Student: The target is a CbrC family protein from Shewanella: MELPKFKYHPNPINTGSIVKSGEVCECCNKKRGFIYKGSMYTRHRPEYICPWCIANGEAREKFEIEFSSIMPAVIDPKNPISINCPDSAFEELLYRTPGFSSYQEIEWPNHCEDFCVFHGVATIGDIQKISKEEEERLYKTTWMDEGELRSCQNGNPEEELHYFFKFVCLKCGEIMLQVDPD

The starting minibinder is: SVLYYIKLTRKYKKRANYLKRQVEKDKNDESGKDKVAEYRELVVELEALVSESLELAKEADIDVDFILDMVYNH

Here is the predicted structure of the unmutated complex.
């Protein structure tokens, strides 16, 4: 049985958000061989959800789940930031797209009025290829300065102290990085 | 919604905990003294933001005890 297609998360086995498992999906009560292993924001506490029930919206309907966060890394709760994406994009991302596991609460970035596509942990090559615009965004939105970024770009992957998650804008192809320190 | 405040509170709490660990790791490192001081100030700000997030949830008539359960027991 083919896995569902996810617009914002095309390779969820490779990212580790979907894993092989014999567990029963608490949504459809079937064993389809795969279970979601990412974040869940819900008033209920399901443990096992299959990717088919994510894609078809049944897990959202049954458990009122949101699978991801779109909140910026640094916000003022008195002045919430508006995200200029269509309502259908919010619904697709939050209700029908697998999230991912992280140490910090990582926001799902947007660019060109749509959410970016998640590709898992960035390689050193990905980190080296980011635009100057993206470097400046990292400096403004995280603790990183230029020295820290250059160190990550020149480092050995085994010596990195934290993960960069790779996202790519669907419209322009801009690489967006989210930093997940331990 | 309640999910908004759960996400917000959890984000501030986790970031503060990360910075606390960095302060503890580097507190005796003279070369990192200014960075440690900056992190301590950020921890104070983040902990204040946790409290503010919960107050905003309370003002929105959201069950703060539920938020705390979801943030600290999950």
């Amino acid at each position: 049985m083919e896995l569902p297609k996810f617009k914002y998360h095309p390779n969820p086995i490779n990212t580790g958000s979907i894993v092989k498992s014999g567990e029963v999906c608490e949504c459809c009560n079937k064993k389809r061989g795969f279970i979601y292993k990412g974040s869940m924001y819900t008033r209920h506490r399901p443990e096992y959800i299959c990717p088919w029930c994510i894609a078809n919206g049944e897990a959202r309907e049954k458990f009122e789940i949101e699978f991801s966060s779109i909140m910026p890394a640094v916000i003022d709760p008195k002045n919430p930031i508006s995200i200029n994406c269509p309502d259908s994009a919010f619904e697709e991302l939050l209700y029908r797209t697998p999230g991912f596991s992280s140490y910090q609460e990582i926001e799902w970035p947007n660019h060109c009025e749509d959410f970016c596509v998640f590709h898992g942990v960035a390689t050193i090559g990905d980190i080296q290829k980011i635009s100057k615009e993206e470097e400046e965004r990292l400096y403004k939105t995280t603790w990183m300065d230029e020295g820290e970024l250059r160190s990550c770009q020149n480092g050995n992957p085994e010596e990195e102290l934290h993960y960069f998650f790779k996202f790519v804008c669907l419209k322009c192809g801009e690489i967006m990085l989210q930093v997940d320190p331990d | 919604s309640v999910l908004y405040y759960i996400k917000l509170t959890r984000k501030y709490k986790k970031r503060a905990n990360y910075l606390k660990r960095q302060v503890e790791k580097d507190k005796n490192d003279e070369s990192g003294k200014d960075k440690v001081a900056e992190y301590r100030e950020l921890v104070v700000e983040l902990e204040a933001l946790v409290s503010e997030s919960l107050e905003l949830a309370k003002e929105a008539d959201i069950d703060v005890d539920f938020i705390l359960d979801m943030v600290y027991n999950h």

All structures and outcomes here are computed, not measured.

The first candidate is Y4W/R21K/M70R. On binder helix 1, Y4 rests on target M71 and R21 hydrogen-bonds to D182's backbone; on helix 3, M70 grazes target T42 and R45. Is the predicted association less stable?

Tutor: No, it is about the same, so the starting design remains the baseline, our best so far. W4 and K21 keep those contacts. R70 hydrogen-bonds to target R43's backbone but sits against the like-charged R45, perhaps cancelling any gain.

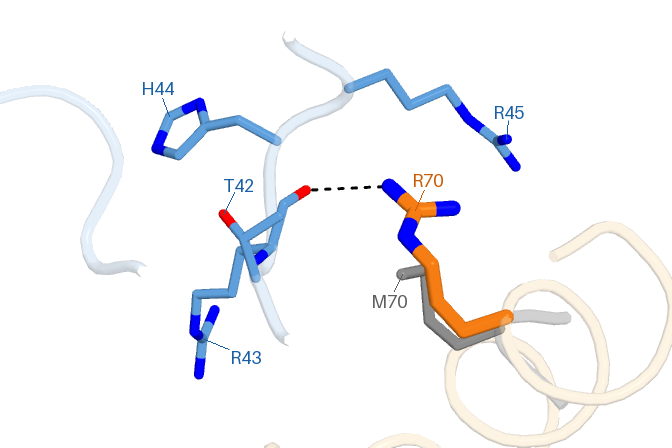
M70R near target T42, R43 and R45, with the old side chain gray, the new one orange and target residues blue. These views use one predicted model apiece and draw its polar contacts as dashes; only those that persist from model to model count as bonds in the text.

Student: Does K7R/R15Y tend to improve or spoil predicted binding? On helix 1, K7 touches target Y41, S69 and M71, salt-bridges E66 and hydrogen-bonds to S68's backbone. R15's backbone bonds to target Q104.

Tutor: It spoils it badly, leaving no reliable pose. Arginine keeps the charge, but its broader tip may not fit lysine's niche; Y15 could also be responsible.

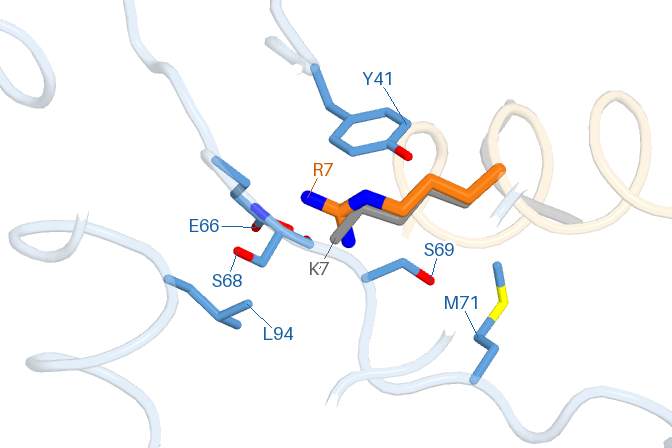
K7R overlaid on the baseline's pose, near target Y41, E66 and S68.

Student: Should L3H/K11D/Y18H be avoided? Along helix 1, L3 contacts target Y41, T42 and E66; K11 contacts M71–A73 and E105; Y18 contacts P181 and D182.

Tutor: Yes, predicted binding drops sharply, and the placement becomes uncertain. D11 would put negative charge near target E105, while the histidines offer less hydrophobic surface.

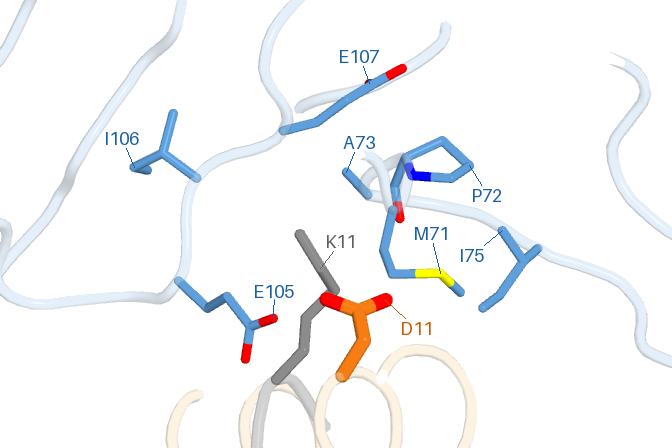
K11D near target M71, E105 and E107.

Student: In R15W/F66W, R15 has that backbone bond to Q104, and helix 3's F66 leans on target R43. Is the modelled complex less stable?

Tutor: Yes, and no dependable pose emerges. Tryptophan may be too bulky at either site.

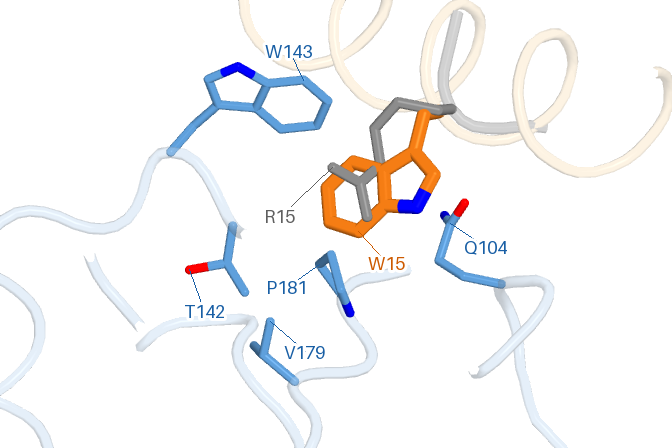
R15W near target Q104 and W143.

Student: What about E52I/H74N? Helix 2's E52 touches target P77 and salt-bridges K78, but lies near the negative D76. The binder's terminal H74 hydrogen-bonds to target R45.

Tutor: Predicted binding hardly changes. I52 only brushes P77, and N74 lets go of R45. Relief from repulsion may offset the lost bonds.

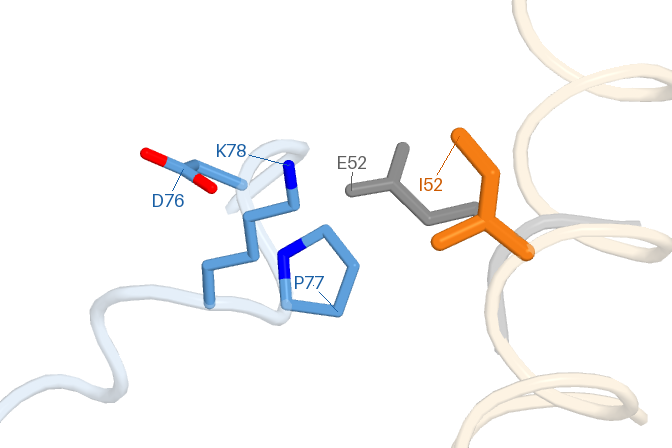
E52I near target D76, P77 and K78.

Student: Should we avoid V2P/L8E? On helix 1, V2 touches target R43, and L8 lies against M71, I75 and P77.

Tutor: Yes, predicted binding falls steeply, with no trustworthy pose. Glutamate probably suits that hydrophobic patch poorly, and proline could disturb the helix's start.

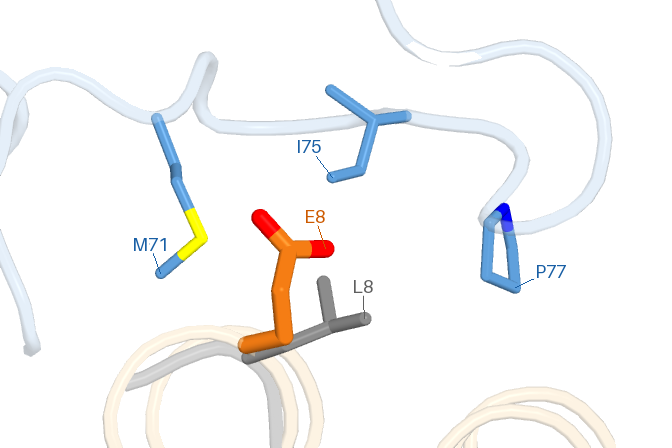
L8E overlaid on the baseline's pose, near target M71, I75 and P77.

Student: Does Y39S/E52Y destabilize the predicted association? On helix 2, Y39 skims target W143, and E52 sits beside D76–K78.

Tutor: No, stability is similar. S39 loses W143, while Y52 lies against P77 and K78. The salt bridge at 52 again seems dispensable.

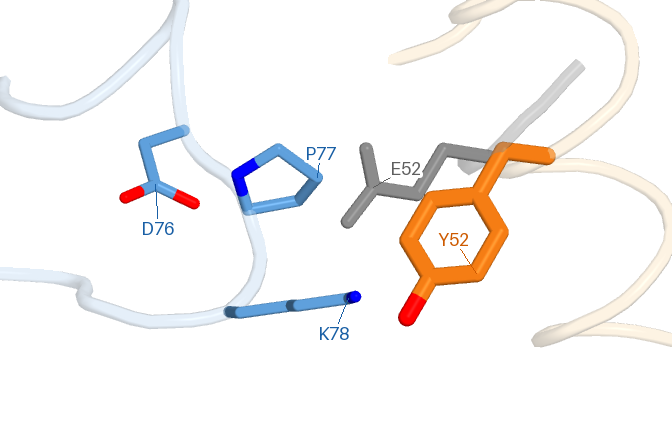
E52Y near target D76, P77 and K78.

Student: How does K11F/K14L/R21K affect predicted binding? K11 hydrogen-bonds to the backbone of target M71 and E105. K14 bonds to Y103 and Q104 and salt-bridges E105. R21 reaches D182's backbone.

Tutor: It improves it, and this becomes the baseline. F11 settles against M71, V74 and E105, L14 retains Q104, and K21 retains D182. Binder R10 now salt-bridges E105, and L19 meets target W143. Added hydrophobic packing plausibly outweighs the lost polar bonds, though no substitution earns the credit alone.

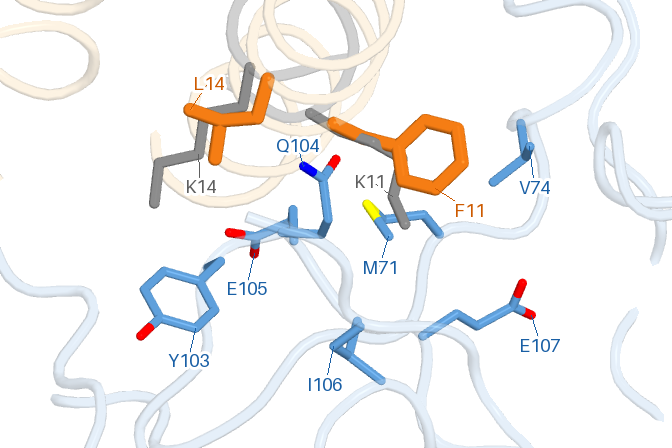
K11F and K14L near target M71, V74, Q104 and E105.

Student: Is I6F/L8H/F66M one to avoid? Helix 1's I6 grazes target Y41, L8 now touches A73, and F66 touches R43.

Tutor: Yes, predicted binding drops. F6 packs against Y41, H8 against M71 and M66 against R43, but binder Y12, L19 and K35 lose contacts. As with glutamate, a more polar residue at 8 may be the trouble.

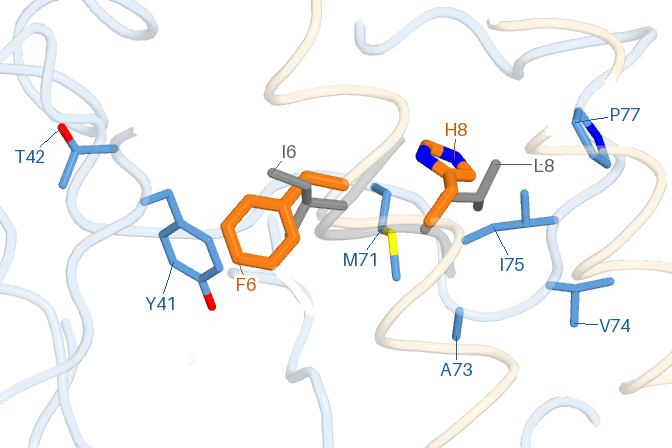
L8H and I6F near target Y41, M71 and A73.

Student: Does R10E/L56Y/M70H weaken the modelled association? R10 pairs with target E105, helix 2's L56 touches P77 and K78, and M70 grazes T42 and R45.

Tutor: Yes, greatly, and no pose is convincing. E10 probably turns attraction to E105 into repulsion, though the other substitutions may contribute.

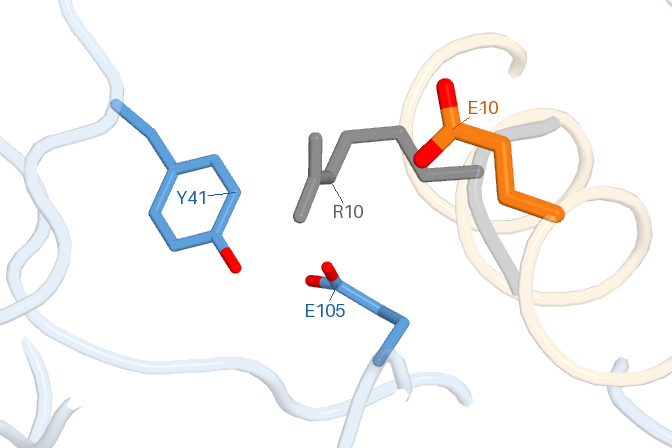
R10E overlaid on the baseline's pose, near target Y41 and E105.

Student: Does D26Y/I62L help or harm predicted binding? Neither D26, on helix 1, nor I62, in a loop, steadily touches the target.

Tutor: It helps, so both are kept. Neither new residue makes lasting contact, but binder D63 gains a salt bridge to target R43. Any effect is presumably indirect.

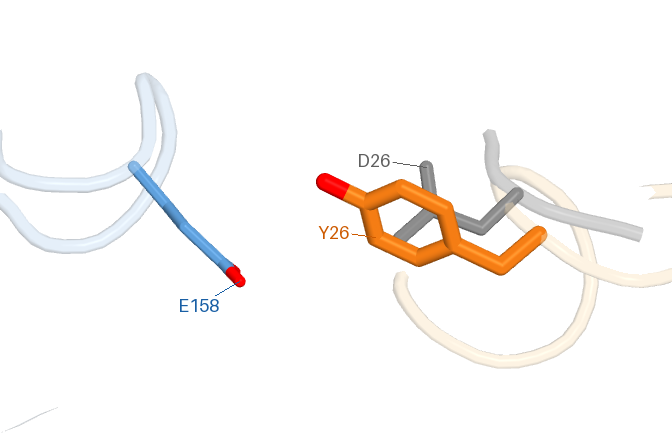
D26Y with target E158.

Student: Should L42K/E52I be avoided? Helix 2's L42 has no stable target contact; E52 still sits by D76, P77 and K78.

Tutor: No, it boosts predicted binding and becomes the baseline. I52 rests on P77, with no charge to repel D76, while K42 makes no steady contact. E52I appeared earlier in a neutral candidate, so the gain may depend on K42 or the changed background.

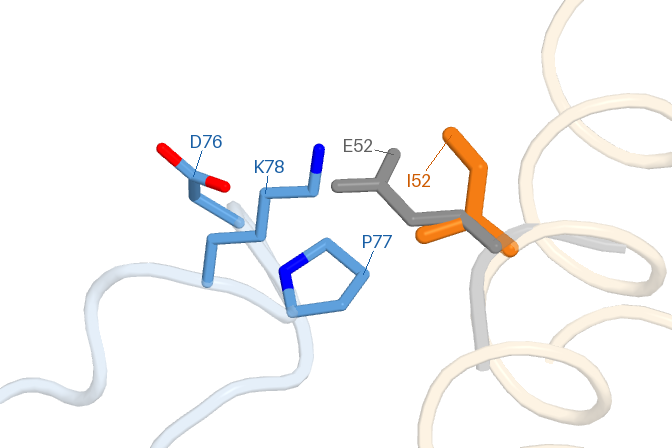
E52I near target D76, P77 and K78.

Student: Is the predicted complex less stable with K35I/Y39E/L46F? On helix 2, K35 bonds to target W143's backbone and salt-bridges D145 and E148, Y39 packs against W143, and L46 has no steady partner.

Tutor: Yes. None of the new residues holds the target. Removing a positive charge and adding a negative one likely suits this acidic patch poorly.

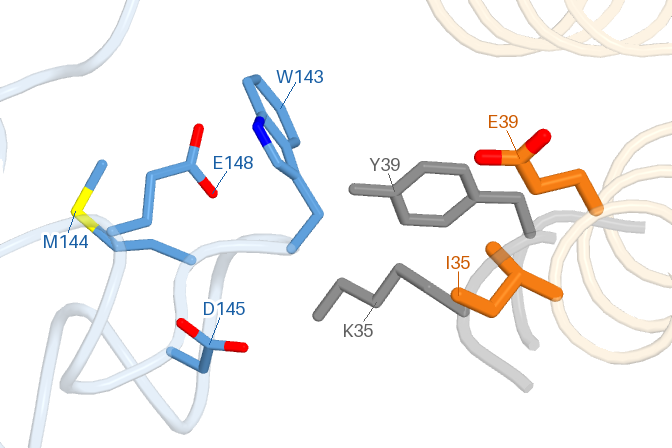
K35I and Y39E near target W143, D145 and E148.

Student: Which way does Y4M/L14T/R15L move predicted binding? Y4 covers target M71–A73 and bonds to A73's backbone. L14 and R15 bond to Q104 through their backbones, and R15 touches W143.

Tutor: Far downward. M4 loses contact; T14 still touches Q104 and L15 touches W143, but both backbone bonds disappear. Position 4 may need a ring, since tryptophan was tolerated, and threonine may unsettle the helix.

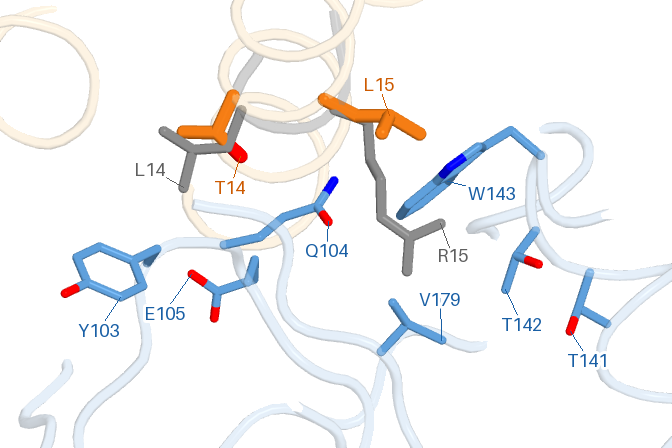
L14T and R15L near target Q104 and W143.

Student: Should we avoid L3N/Y18L/L56F? L3 touches target Y41 and E66, Y18 touches P181, and L56 touches P77 and K78.

Tutor: Yes, predicted binding drops a long way. Yet all three keep their partners, N3 adds a bond to Y41's backbone, and L18 also reaches Q104 and W143. Binder Y4 and R10 lose some contacts, but that hardly explains so large a fall.

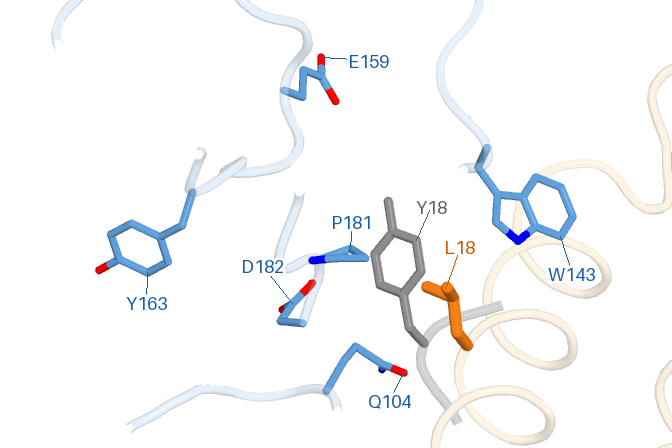
Y18L near target Q104, W143 and P181.

Student: Does G32L/A48E/S51A make the predicted association less stable? G32 is in a loop, A48 and S51 are on helix 2, and none steadily contacts the target.

Tutor: No, it becomes more stable, and all three are kept. They make no lasting contact either, so the interface doesn't explain it; alanine might simply steady the helix.

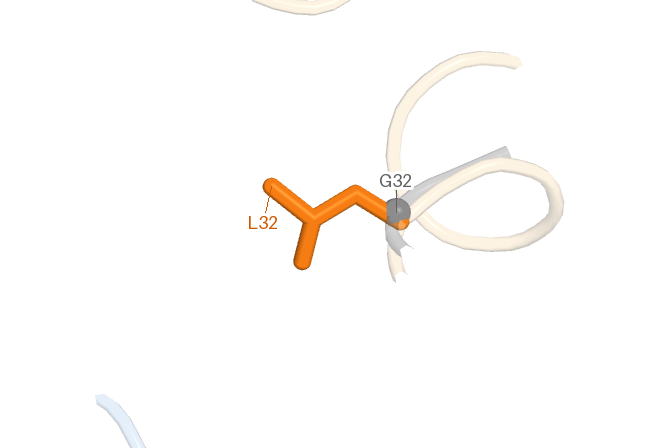
G32L, with no target residue close enough to draw.

Student: Which design is best overall?

Tutor: This last one, predicted to bind far better than the start. It combines K11F/K14L/R21K, D26Y/I62L, L42K/E52I and G32L/A48E/S51A.

Its sequence is: SVLYYIKLTRFYKLRANYLKKQVEKYKNDESLKDKVAEYREKVVELEELVAISLELAKEADLDVDFILDMVYNH

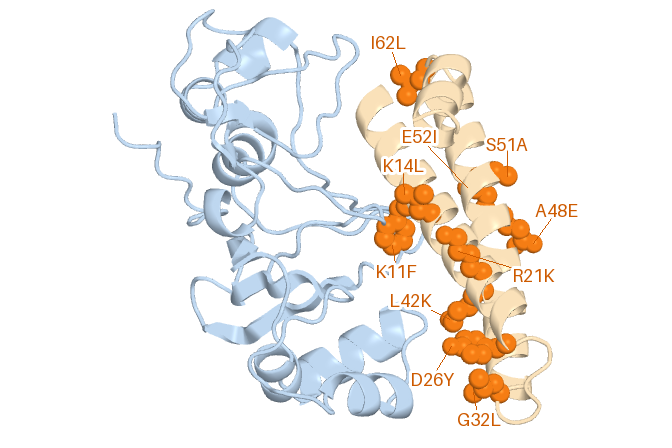
The final complex, with the target pale blue, the binder pale orange and side chains that differ from the start as orange spheres.

Student: What does this target want from a binder?

Tutor: Substitutions came in groups, so individual preferences are inferences. The predictions favor a first helix that lays hydrophobic and aromatic side chains along the target's loops: L3 on Y41, Y4, L8, F11 and Y12 along M71–P77, L14 on Q104, and Y18 and L19 by W143. Binder R15, Y39 and K42 also meet W143, while L49, I52 and L56 cover P77, and F66 covers R43.

They also favor complementary charges: binder K7 with target E66, R10 with E105, K35 with D145 and E148, and D69 with R45. Positions 21 and 52 seem tolerant.

They disfavor acids at binder positions 10, 11 and 39, polar residues at 3 and 8, and aromatics at 56. Candidates that replace K7, R15, Y18, K35 or F66, or remove the ring at 4, also fare worse, so those are best left in place.